# Antibody Fv variants against a glutaredoxin domain-containing protein

Target, a glutaredoxin domain-containing protein: MADIPIVYTLTVCPACDALRAAWKREGIEYEERRVDQSQDTLDEALDYADTVPIIIHPDGKVEVGFKGMTG

Starting Fv, numbered sequentially along each chain: VH: QVQLVQSGGGVVQPRRSLRLSCAASGFTFSSYNMHWVRQAPGKGLEWVAVITYDGGNTYYADSVKGRFTVSRDNSKNTLYLQMNSLRAEDTSVYYCARERRDGGSGYNIFAPLDTWGQGTLVTVSS VL: QPVLTQPPSASGSPGQRVTISCSGSSSLSSKYRINWYQQLPGTAPKLLIYSNKNRPSGVPDRFSGSKSGTSASLAISGLQSEDEAVYYCAAPQDVLTSSWVFGGGTKLTVL

Computed backbone of the complex, before any changes:
């Protein structure tokens, strides 16, 4: 089991940038997987959702999107 | 009413330049990635270029790379395509198009083009 | 680069159901989503179907999309004369750039 969240992101993605900034401020450690840098990573993410960021929590809960992103 | 209104087309000689404009209204222009797509007479659609919502990133089809420049002025709600070194094969109707956004907290990896301008004909002929 | 192959034409009578195929080349990921655009004569394209099967607001439910592997299909039931148009499928070319490849288009004639 992962000890930290796994986050699928795009490099150019405002919602992903909001997550990166917020979690840096809060000191939350996570493993980022950028879907635009590997077809295998993109294929993994697409098993969950078409929308990034995709957050896989250590308990297995999946969140799609980032609540700190508006508009 | 979400609208994209285009201007700037015409007939030009090869190796000359032309700038197309696409004026946006009815939505927050600065929140949307914008695209150019072209269609040669009697032919299909060809993707040309994209510019990100903030103007920070641009990408081009190989067929136009180095000759065309996409830009935007978010204060004027206007998208531009500067076309340099025009060739006969650039003859097309040029469409500007808006990338769909799903509301809320994410970005769709496969966001389609949900709003299109009316098209502007560019004819490159000697 | 992925290639999307469509039949160049299709036809049907009013009230019939027609399908338009879109076959992706082997370089197209089977997990990629396909969009469909309708282009009425003399007009700009209009988004018809996105993410394989979703209809944007204002598109009648007689239009439906499906995908299996790298092959997609647009179905039009209850065919009407105003459905006479060219239909394009589209797939991602490069996810980083949101660049698109389009099929060659299918001209639908309503007889």
């Amino acid at each position: 089991m992962a000890d930290i969240p796994i986050v699928y992101t795009l490099t150019v993605c405002p919602a992903c940038d909001a997550l990166r900034a917020a979690w840096k401020r809060e000191g939350i450690e996570y493993e980022e997987r950028r879907v635009d840098q590997s077809q295998d990573t993109l294929d993994e993410a697409l098993d969950y959702a078409d929308t990034v960021p995709i957050i896989i929590h250590p308990d297995g809960k999946v969140e799609v999107g980032f609540k700190g992103m508006t508009g | 009413q979400v609208q994209l209104v285009q201007s700037g087309g015409g007939v030009v000689q090869p190796r000359r330049s032309l700038r197309l404009s696409c004026a946006a209204s009815g939505f927050t222009f600065s929140s949307y990635n914008m695209h150019w797509v072209r269609q040669a007479p009697g032919k299909g659609l060809e993707w040309v270029a994209v510019i990100t919502y903030d103007g920070g990133n641009t990408y081009y089809a190989d067929s136009v790379k180095g000759r065309f420049t996409v830009s935007r002025d978010n204060s004027k709600n206007t998208l531009y395509l500067q076309m340099n070194s025009l060739r006969a094969e650039d003859t097309s109707v040029y469409y500007c198009a808006r990338e769909r956004r799903d509301g809320g907290s994410g970005y769709n990896i496969f966001a389609p083009l949900d709003t299109w301008g009316q098209g502007t004909l560019v004819t490159v002929s000697s | 680069q992925p290639v999307l192959t469509q039949p160049p034409s299709a036809s049907g009578s009013p009230g019939q159901r027609v399908t338009i195929s879109c076959s992706g080349s082997s370089s197209l990921s089977s997990k990629y989503r396909i969009n469909w655009y309708q282009q009425l004569p003399g007009t700009a394209p209009k988004l018809l179907i996105y993410s394989n099967k979703n209809r944007p607001s204002g598109v009648p439910d007689r239009f439906s999309g499906s995908k299996s592997g790298t092959s997609a299909s647009l179905a039009i039931s209850g065919l009407q004369s105003e459905d006479e148009a060219v239909y394009y499928c589209a797939a991602p070319q490069d996810v980083l750039t949101s660049s698109w490849v389009f099929g060659g288009g299918t001209k639908l004639t309503v007889l």

Every structure and binding outcome here is a computed prediction, and nothing has been measured.

## VL Tyr32Ile

Q: Is VL Tyr32Ile predicted to leave binding intact?

A: Yes, essentially untouched. In CDR-L1, Tyr32 hydrogen-bonds to target Gln39 and rests against Leu42, whereas isoleucine makes no lasting contact. Those interactions therefore seem dispensable. The starting design remains the incumbent, the best so far and the base for the next variant.

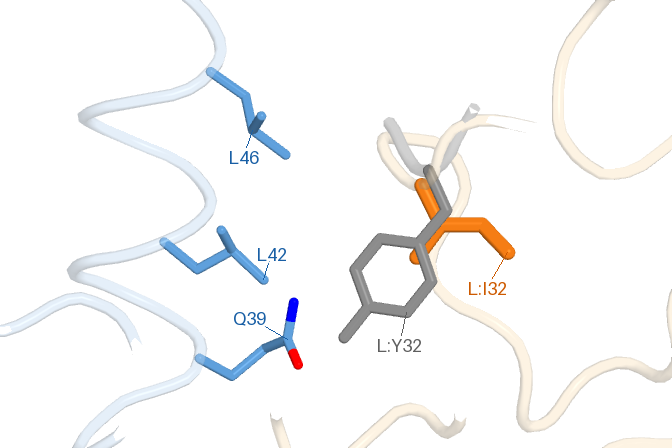
VL Tyr32Ile near target Gln39, Leu42 and Leu46, with the old side chain in gray, the new one in orange and target residues in blue. In every panel, a dashed line is a polar contact in that particular model; the text counts only contacts that most of the models share.

## VL Ser29Lys

Q: Would VL Ser29Lys make the binder better?

A: Probably not; predicted binding looks unchanged. This CDR-L1 serine only grazes target Gln39 and Asp43. The longer lysine lies against Gln39 but forms no salt bridge with Asp43, which may be why it adds nothing. Ser29 stays.

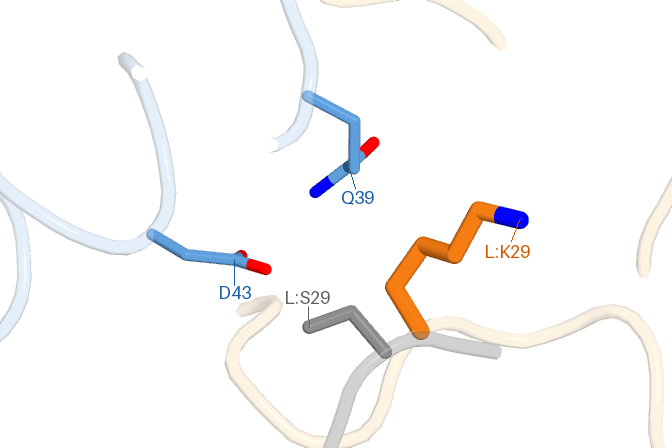
VL Ser29Lys beside target Gln39 and Asp43.

## VH Ile109Asn

Q: In deciding which designs to keep, should we expect VH Ile109Asn to bind worse than the incumbent, or at least as well?

A: Far worse, according to the prediction. Ile109 in CDR-H3 packs against target Leu42, Asp50 and Val52, and its backbone hydrogen-bonds to that of Asp50. With asparagine, no reliable bound arrangement emerges. A polar amide is plausibly a poor match for this largely nonpolar spot, and Ile109 is retained.

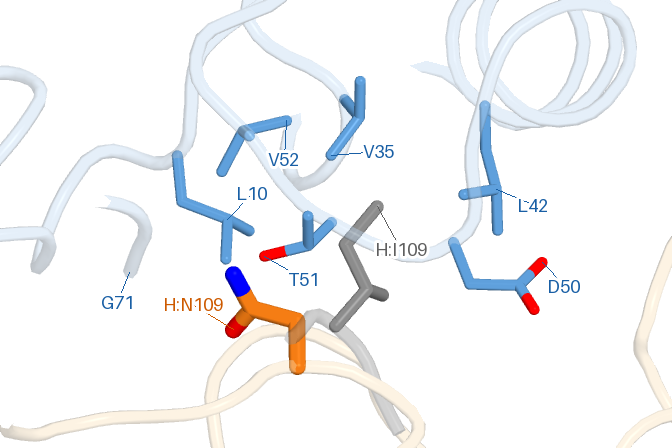
VH Ile109Asn with nearby target residues, including Leu42, Asp50 and Val52.

## VH Tyr59Gln

Q: How would VH Tyr59Gln change the modelled interaction with the target?

A: It likely wouldn't change it. Tyr59 in CDR-H2 only brushes target Val12, and glutamine has no consistent contact. The ring appears too peripheral to matter, so the incumbent stands.

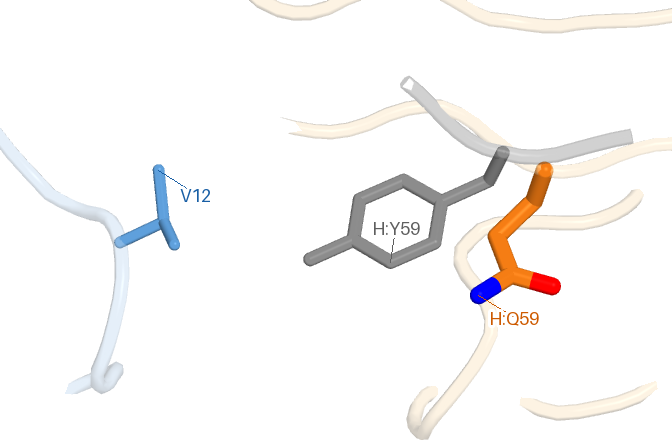
VH Tyr59Gln near target Val12.

## VH Gly106His

Q: Is the VH Gly106His variant predicted to be a stronger or weaker binder than the incumbent?

A: Stronger. The CDR-H3 glycine makes only glancing contact with target Ala15, Thr51, Val52 and Gly65. Histidine settles against Thr51, Val64 and Gly65 and hydrogen-bonds to the backbone of Val64, a strand residue. Its ring probably fills space that glycine leaves empty while supplying a polar partner for the target's main chain.

Elsewhere, VH Ile109 gains contact with target Thr51, VH Phe110 reaches Leu42, and VL Ser29 hydrogen-bonds to Asp43, although VH Ser105 loses its packing on Gly65. This variant becomes the incumbent.

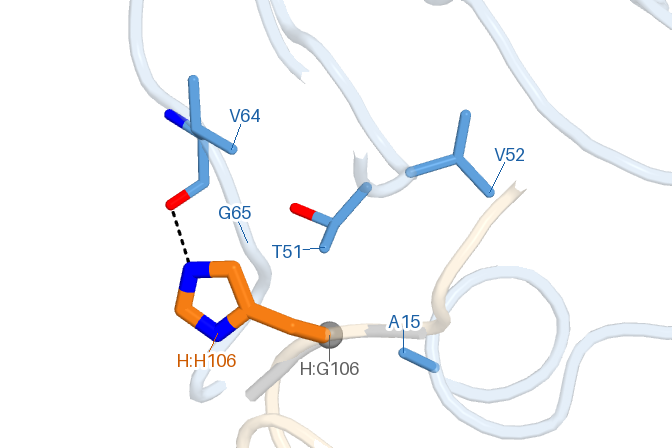
VH Gly106His among target Ala15, Thr51, Val52, Val64 and Gly65.

## VH Ile109Val

Q: Is VH Ile109Val predicted to leave binding intact?

A: No, it impairs binding severely. Valine keeps the backbone hydrogen bond to target Asp50 and the packing on Asp50 and Thr51, but no longer reaches Val52. The binder shifts: VH Ser105 loses its backbone bond to target Phe66, and VH His106 loses both its Thr51 contact and its bond to Val64.

New contacts from VH Tyr107 to target Thr51 and Gly71, and from VL Val95 to Asp36, do not compensate. Since valine is just one carbon smaller, the site seems to demand an exact fit as well as hydrophobicity. Ile109 stays.

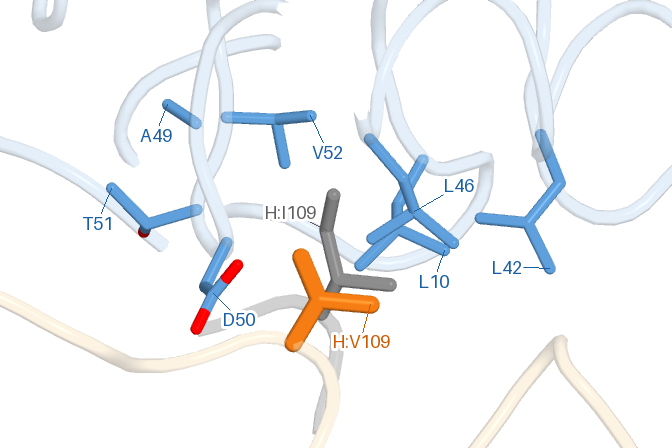
VH Ile109Val with surrounding target residues, including Asp50, Thr51 and Val52.

## VH Tyr107Leu

Q: Would VH Tyr107Leu make the binder better?

A: Probably not; predicted binding looks much worse. Tyr107 in CDR-H3 lies against target Leu10, Cys13, Pro14 and Val52 and shares a backbone hydrogen bond with Val52. Leucine gives all this up and merely skims Thr51 and Gly71.

VH Ser105 and His106 also lose their hydrogen bonds to target Phe66 and Val64, and His106 leaves Thr51, though VL Lys31 gains a bond to the Asp43 backbone. Leucine may be too short to span the patch and hold the loop in place. Tyr107 is kept.

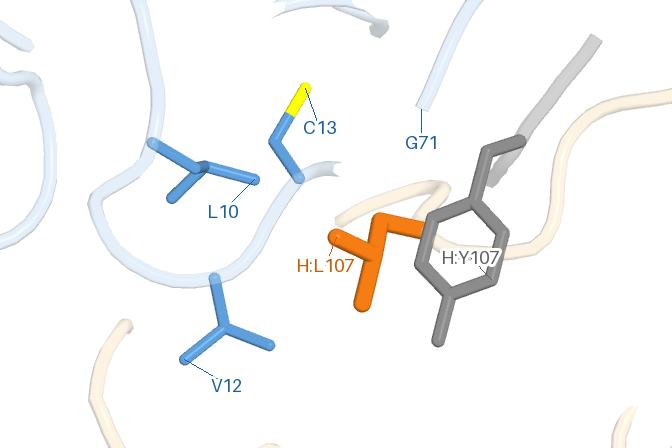
VH Tyr107Leu near target Leu10, Val12, Cys13 and Gly71, with the old binder laid onto the new pose.

## VH Ile109Arg

Q: If we are choosing designs to keep, should VH Ile109Arg bind worse than the incumbent, or hold its own?

A: It is predicted to bind far worse. Isoleucine sits against target Asp50, Thr51 and Val52, while the arginine variant yields no trustworthy complex. Despite the nearby acidic Asp50, a long, charged side chain probably cannot fit where isoleucine does. The incumbent is unchanged.

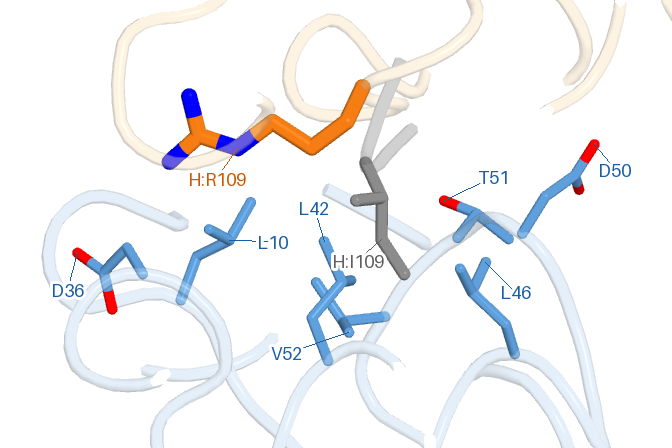
VH Ile109Arg with nearby target residues, including Leu46, Asp50, Thr51 and Val52.

## VH Asn57Gly

Q: How would VH Asn57Gly change the modelled interaction with the target?

A: It likely wouldn't change it. Asn57 in CDR-H2 has only a faint contact with target Val12, which disappears with glycine. There seems little to lose here, and the substitution is not carried forward.

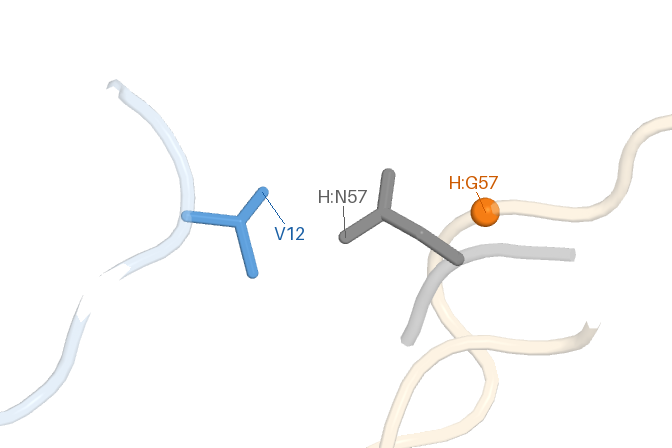
VH Asn57Gly near target Val12.

## VH Tyr107Arg

Q: Is the VH Tyr107Arg variant predicted to be a stronger or weaker binder than the incumbent?

A: Weaker. Arginine preserves the packing on target Leu10 and Cys13 and the backbone bond with Val52, and adds a hydrogen bond to the Val12 backbone. However, it loses tyrosine's packing on Pro14 and Val52. VH His106 also lets go of target Val64 and Gly65, while VH Asn108 gains contact with Thr51.

Arginine's reach may explain why it fares less badly than leucine, but neither seems to replace the broad aromatic face. Tyr107 stays.

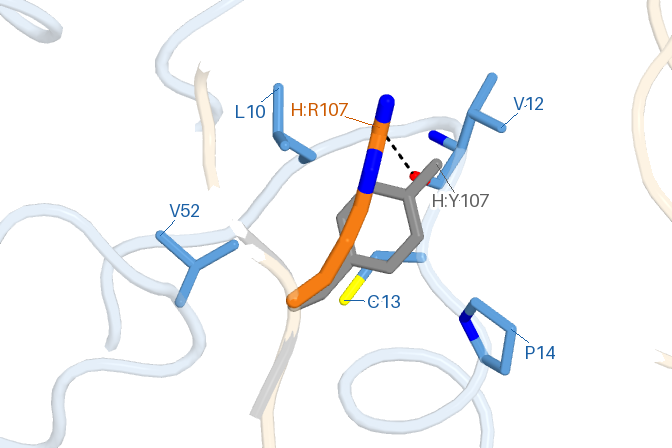
VH Tyr107Arg among target Leu10, Val12, Cys13, Pro14 and Val52.

## VL Arg33Tyr

Q: Is VL Arg33Tyr predicted to leave binding intact?

A: Yes, about as it was. Arg33 in CDR-L1 forms a salt bridge with target Asp50, packs on Leu46 and Asp50, and hydrogen-bonds to the Leu46 backbone. Tyrosine keeps only the packing on Asp50, and VL Val95 gains contact with target Asp36. The salt bridge appears replaceable, but with no gain, Arg33 remains.

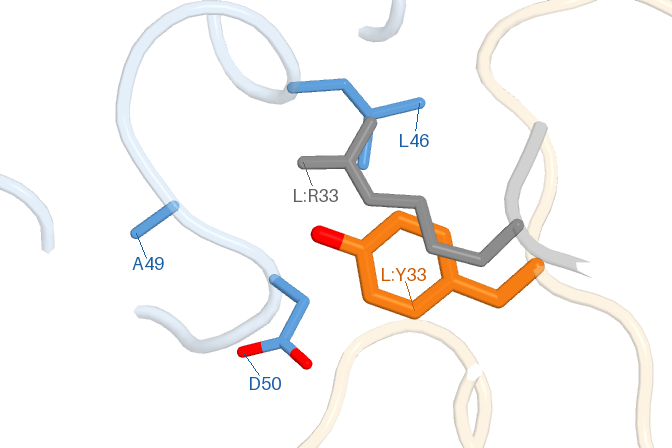
VL Arg33Tyr beside target Leu46, Ala49 and Asp50.

## VH Thr52Ile

Q: Would VH Thr52Ile make the binder better?

A: Probably, yes; predicted binding improves. Thr52 in CDR-H2 packs against target Val12, yet isoleucine hardly meets it, and VL Leu96 loses its contact with target Asp36. The contacts do not explain the improvement. This variant, which also carries VH His106, becomes the incumbent.

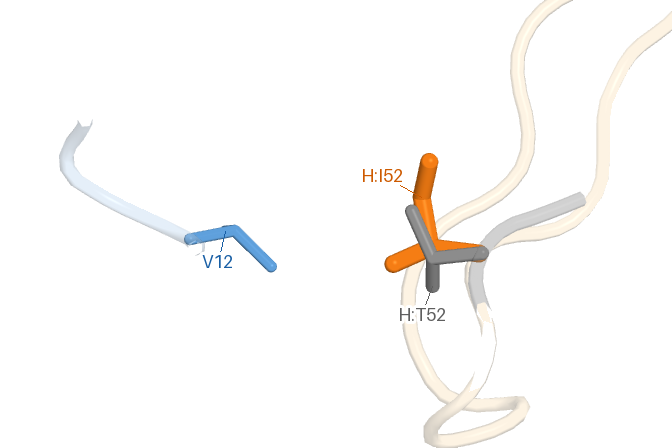
VH Thr52Ile near target Val12.

## VH Ile109Thr

Q: When sorting designs to keep, should we expect VH Ile109Thr to bind worse than the incumbent, or no worse?

A: Far worse, in the prediction. Ile109 now nestles against target Leu46, Asp50, Thr51 and Val52, and with threonine no dependable binding mode is found. Threonine shares isoleucine's branching but is shorter and polar. Together with asparagine, valine and arginine, it suggests that both size and nonpolar character matter here. Ile109 is retained.

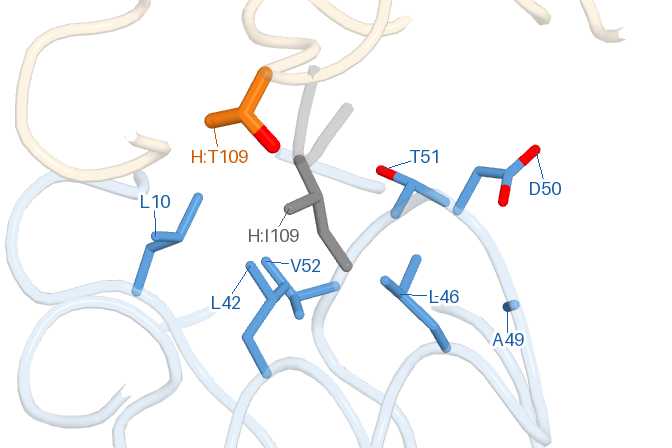
VH Ile109Thr with surrounding target residues, including Leu46, Asp50, Thr51 and Val52.

## VH Ser31Asp

Q: How would VH Ser31Asp change the modelled interaction with the target?

A: It likely wouldn't change it. Neither residue at this CDR-H1 position makes persistent contact with the target, so the added charge presumably has little to act on. VH Ser105 loses packing on target Lys67, and VH Tyr107 on Val52, without evident cost. The incumbent stands.

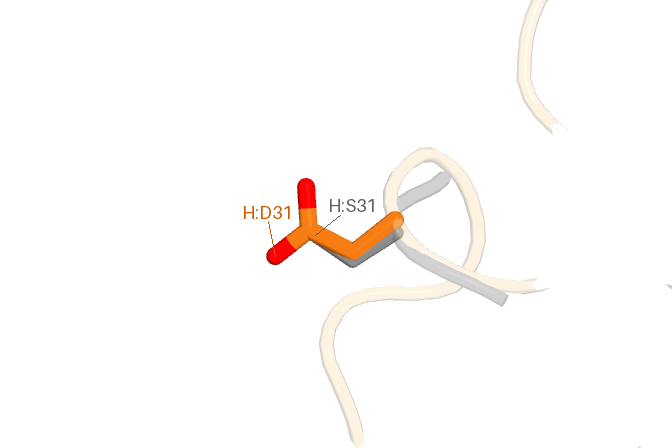
VH Ser31Asp, with no target residue close enough to be drawn.

## VH Gly104Tyr

Q: Is the VH Gly104Tyr variant predicted to be a stronger or weaker binder than the incumbent?

A: Weaker. Gly104 in CDR-H3 just brushes target Ala15, whereas tyrosine leans on Met69. VH Asn108, VH Ile109 and VL Lys31 gain contacts with target Thr51, Leu42 and Asp43, respectively, while VH Ser105, Tyr107 and Phe110 lose packing on target Lys67, Val52 and Leu42.

The Lys67 and Val52 losses also occur with VH Ser31Asp, so they are unlikely to be the whole explanation. The loop may need glycine's flexibility or small size, and Gly104 stays.

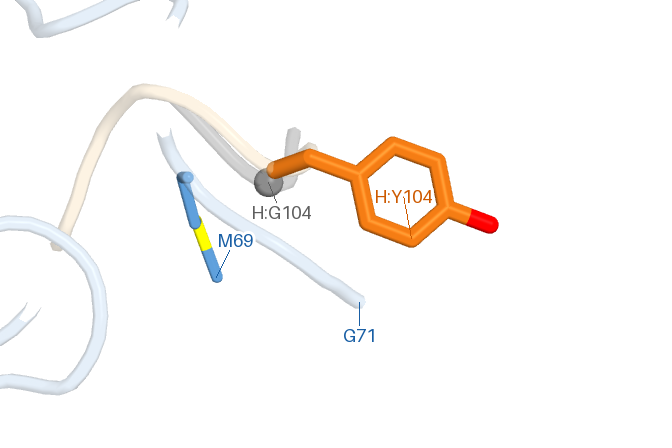
VH Gly104Tyr near target Met69 and Gly71.

## VH Asn108Tyr

Q: Is VH Asn108Tyr predicted to leave binding intact?

A: Yes, and it improves it. Asn108 in CDR-H3 lies at the fringe of target Leu10, Asp50 and Thr51. Tyrosine packs against Asp50 and Thr51, with no contacts lost elsewhere. Its larger ring probably extends the grip on the target loop that VH Tyr107 and Ile109 already hold. This variant becomes the incumbent.

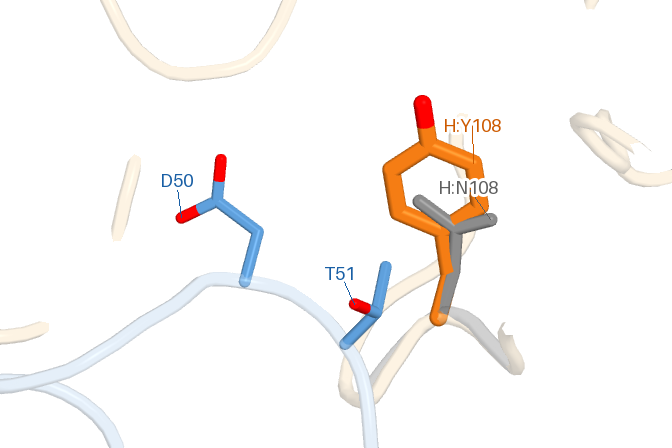
VH Asn108Tyr beside target Asp50 and Thr51.

## VL Lys31Asn

Q: Would VL Lys31Asn make the binder better?

A: Probably not; predicted binding looks about the same. Lys31 in CDR-L1 lies along target Asp43, Leu46 and Asp47 and forms a salt bridge with Asp47. Asparagine keeps the Leu46 contact and hydrogen-bonds to Asp47 and the Asp43 backbone, while VH Tyr53 loses contact with target Val12. Neutral hydrogen bonds seem able to stand in for the charge pair on this helix. Lys31 is kept.

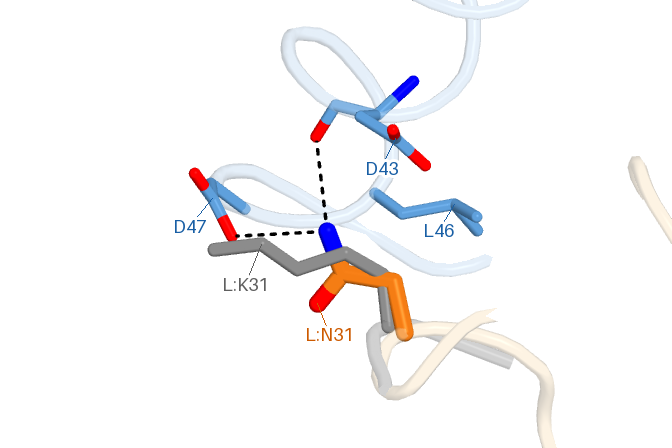
VL Lys31Asn beside target Asp43, Leu46 and Asp47.

## The final design

The best design carries VH Thr52Ile/Gly106His/Asn108Tyr. It is predicted to bind far better than the starting Fv, and its interface is modelled with confidence.

Final sequence: VH: QVQLVQSGGGVVQPRRSLRLSCAASGFTFSSYNMHWVRQAPGKGLEWVAVIIYDGGNTYYADSVKGRFTVSRDNSKNTLYLQMNSLRAEDTSVYYCARERRDGGSHYYIFAPLDTWGQGTLVTVSS VL: QPVLTQPPSASGSPGQRVTISCSGSSSLSSKYRINWYQQLPGTAPKLLIYSNKNRPSGVPDRFSGSKSGTSASLAISGLQSEDEAVYYCAAPQDVLTSSWVFGGGTKLTVL

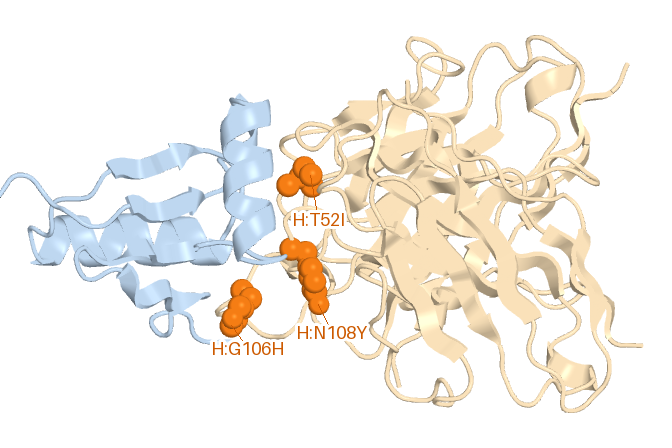
The final complex, with the target in pale blue, the binder in pale orange and side chains that differ from the start as orange spheres.

## What this target wants from a binder

The predictions favor an interface carried by CDR-H3, with backbone hydrogen bonds from VH Ser105, Tyr107 and Ile109 to target Phe66, Val52 and Asp50. They favor tyrosine at VH 107, covering target Leu10, Cys13, Pro14 and Val52, and isoleucine at VH 109, fitted against target Leu46 and the Asp50 to Val52 loop.

Beside these anchors, the preferred side chains are rings that make fuller contact: histidine at VH 106, hydrogen-bonding to the target's Val64 backbone, and tyrosine at VH 108, against Asp50 and Thr51. Isoleucine at VH 52 is also favored, for reasons the contacts leave open.

CDR-L1 meets the target's acidic helix and Asp50, but tolerates each substitution tried, even the loss of a salt bridge. The substitutions at VH 31, 57 and 59 likewise make little predicted difference. The changes to avoid are smaller, polar or charged residues at VH 109, leucine or arginine at VH 107, and tyrosine in place of VH Gly104.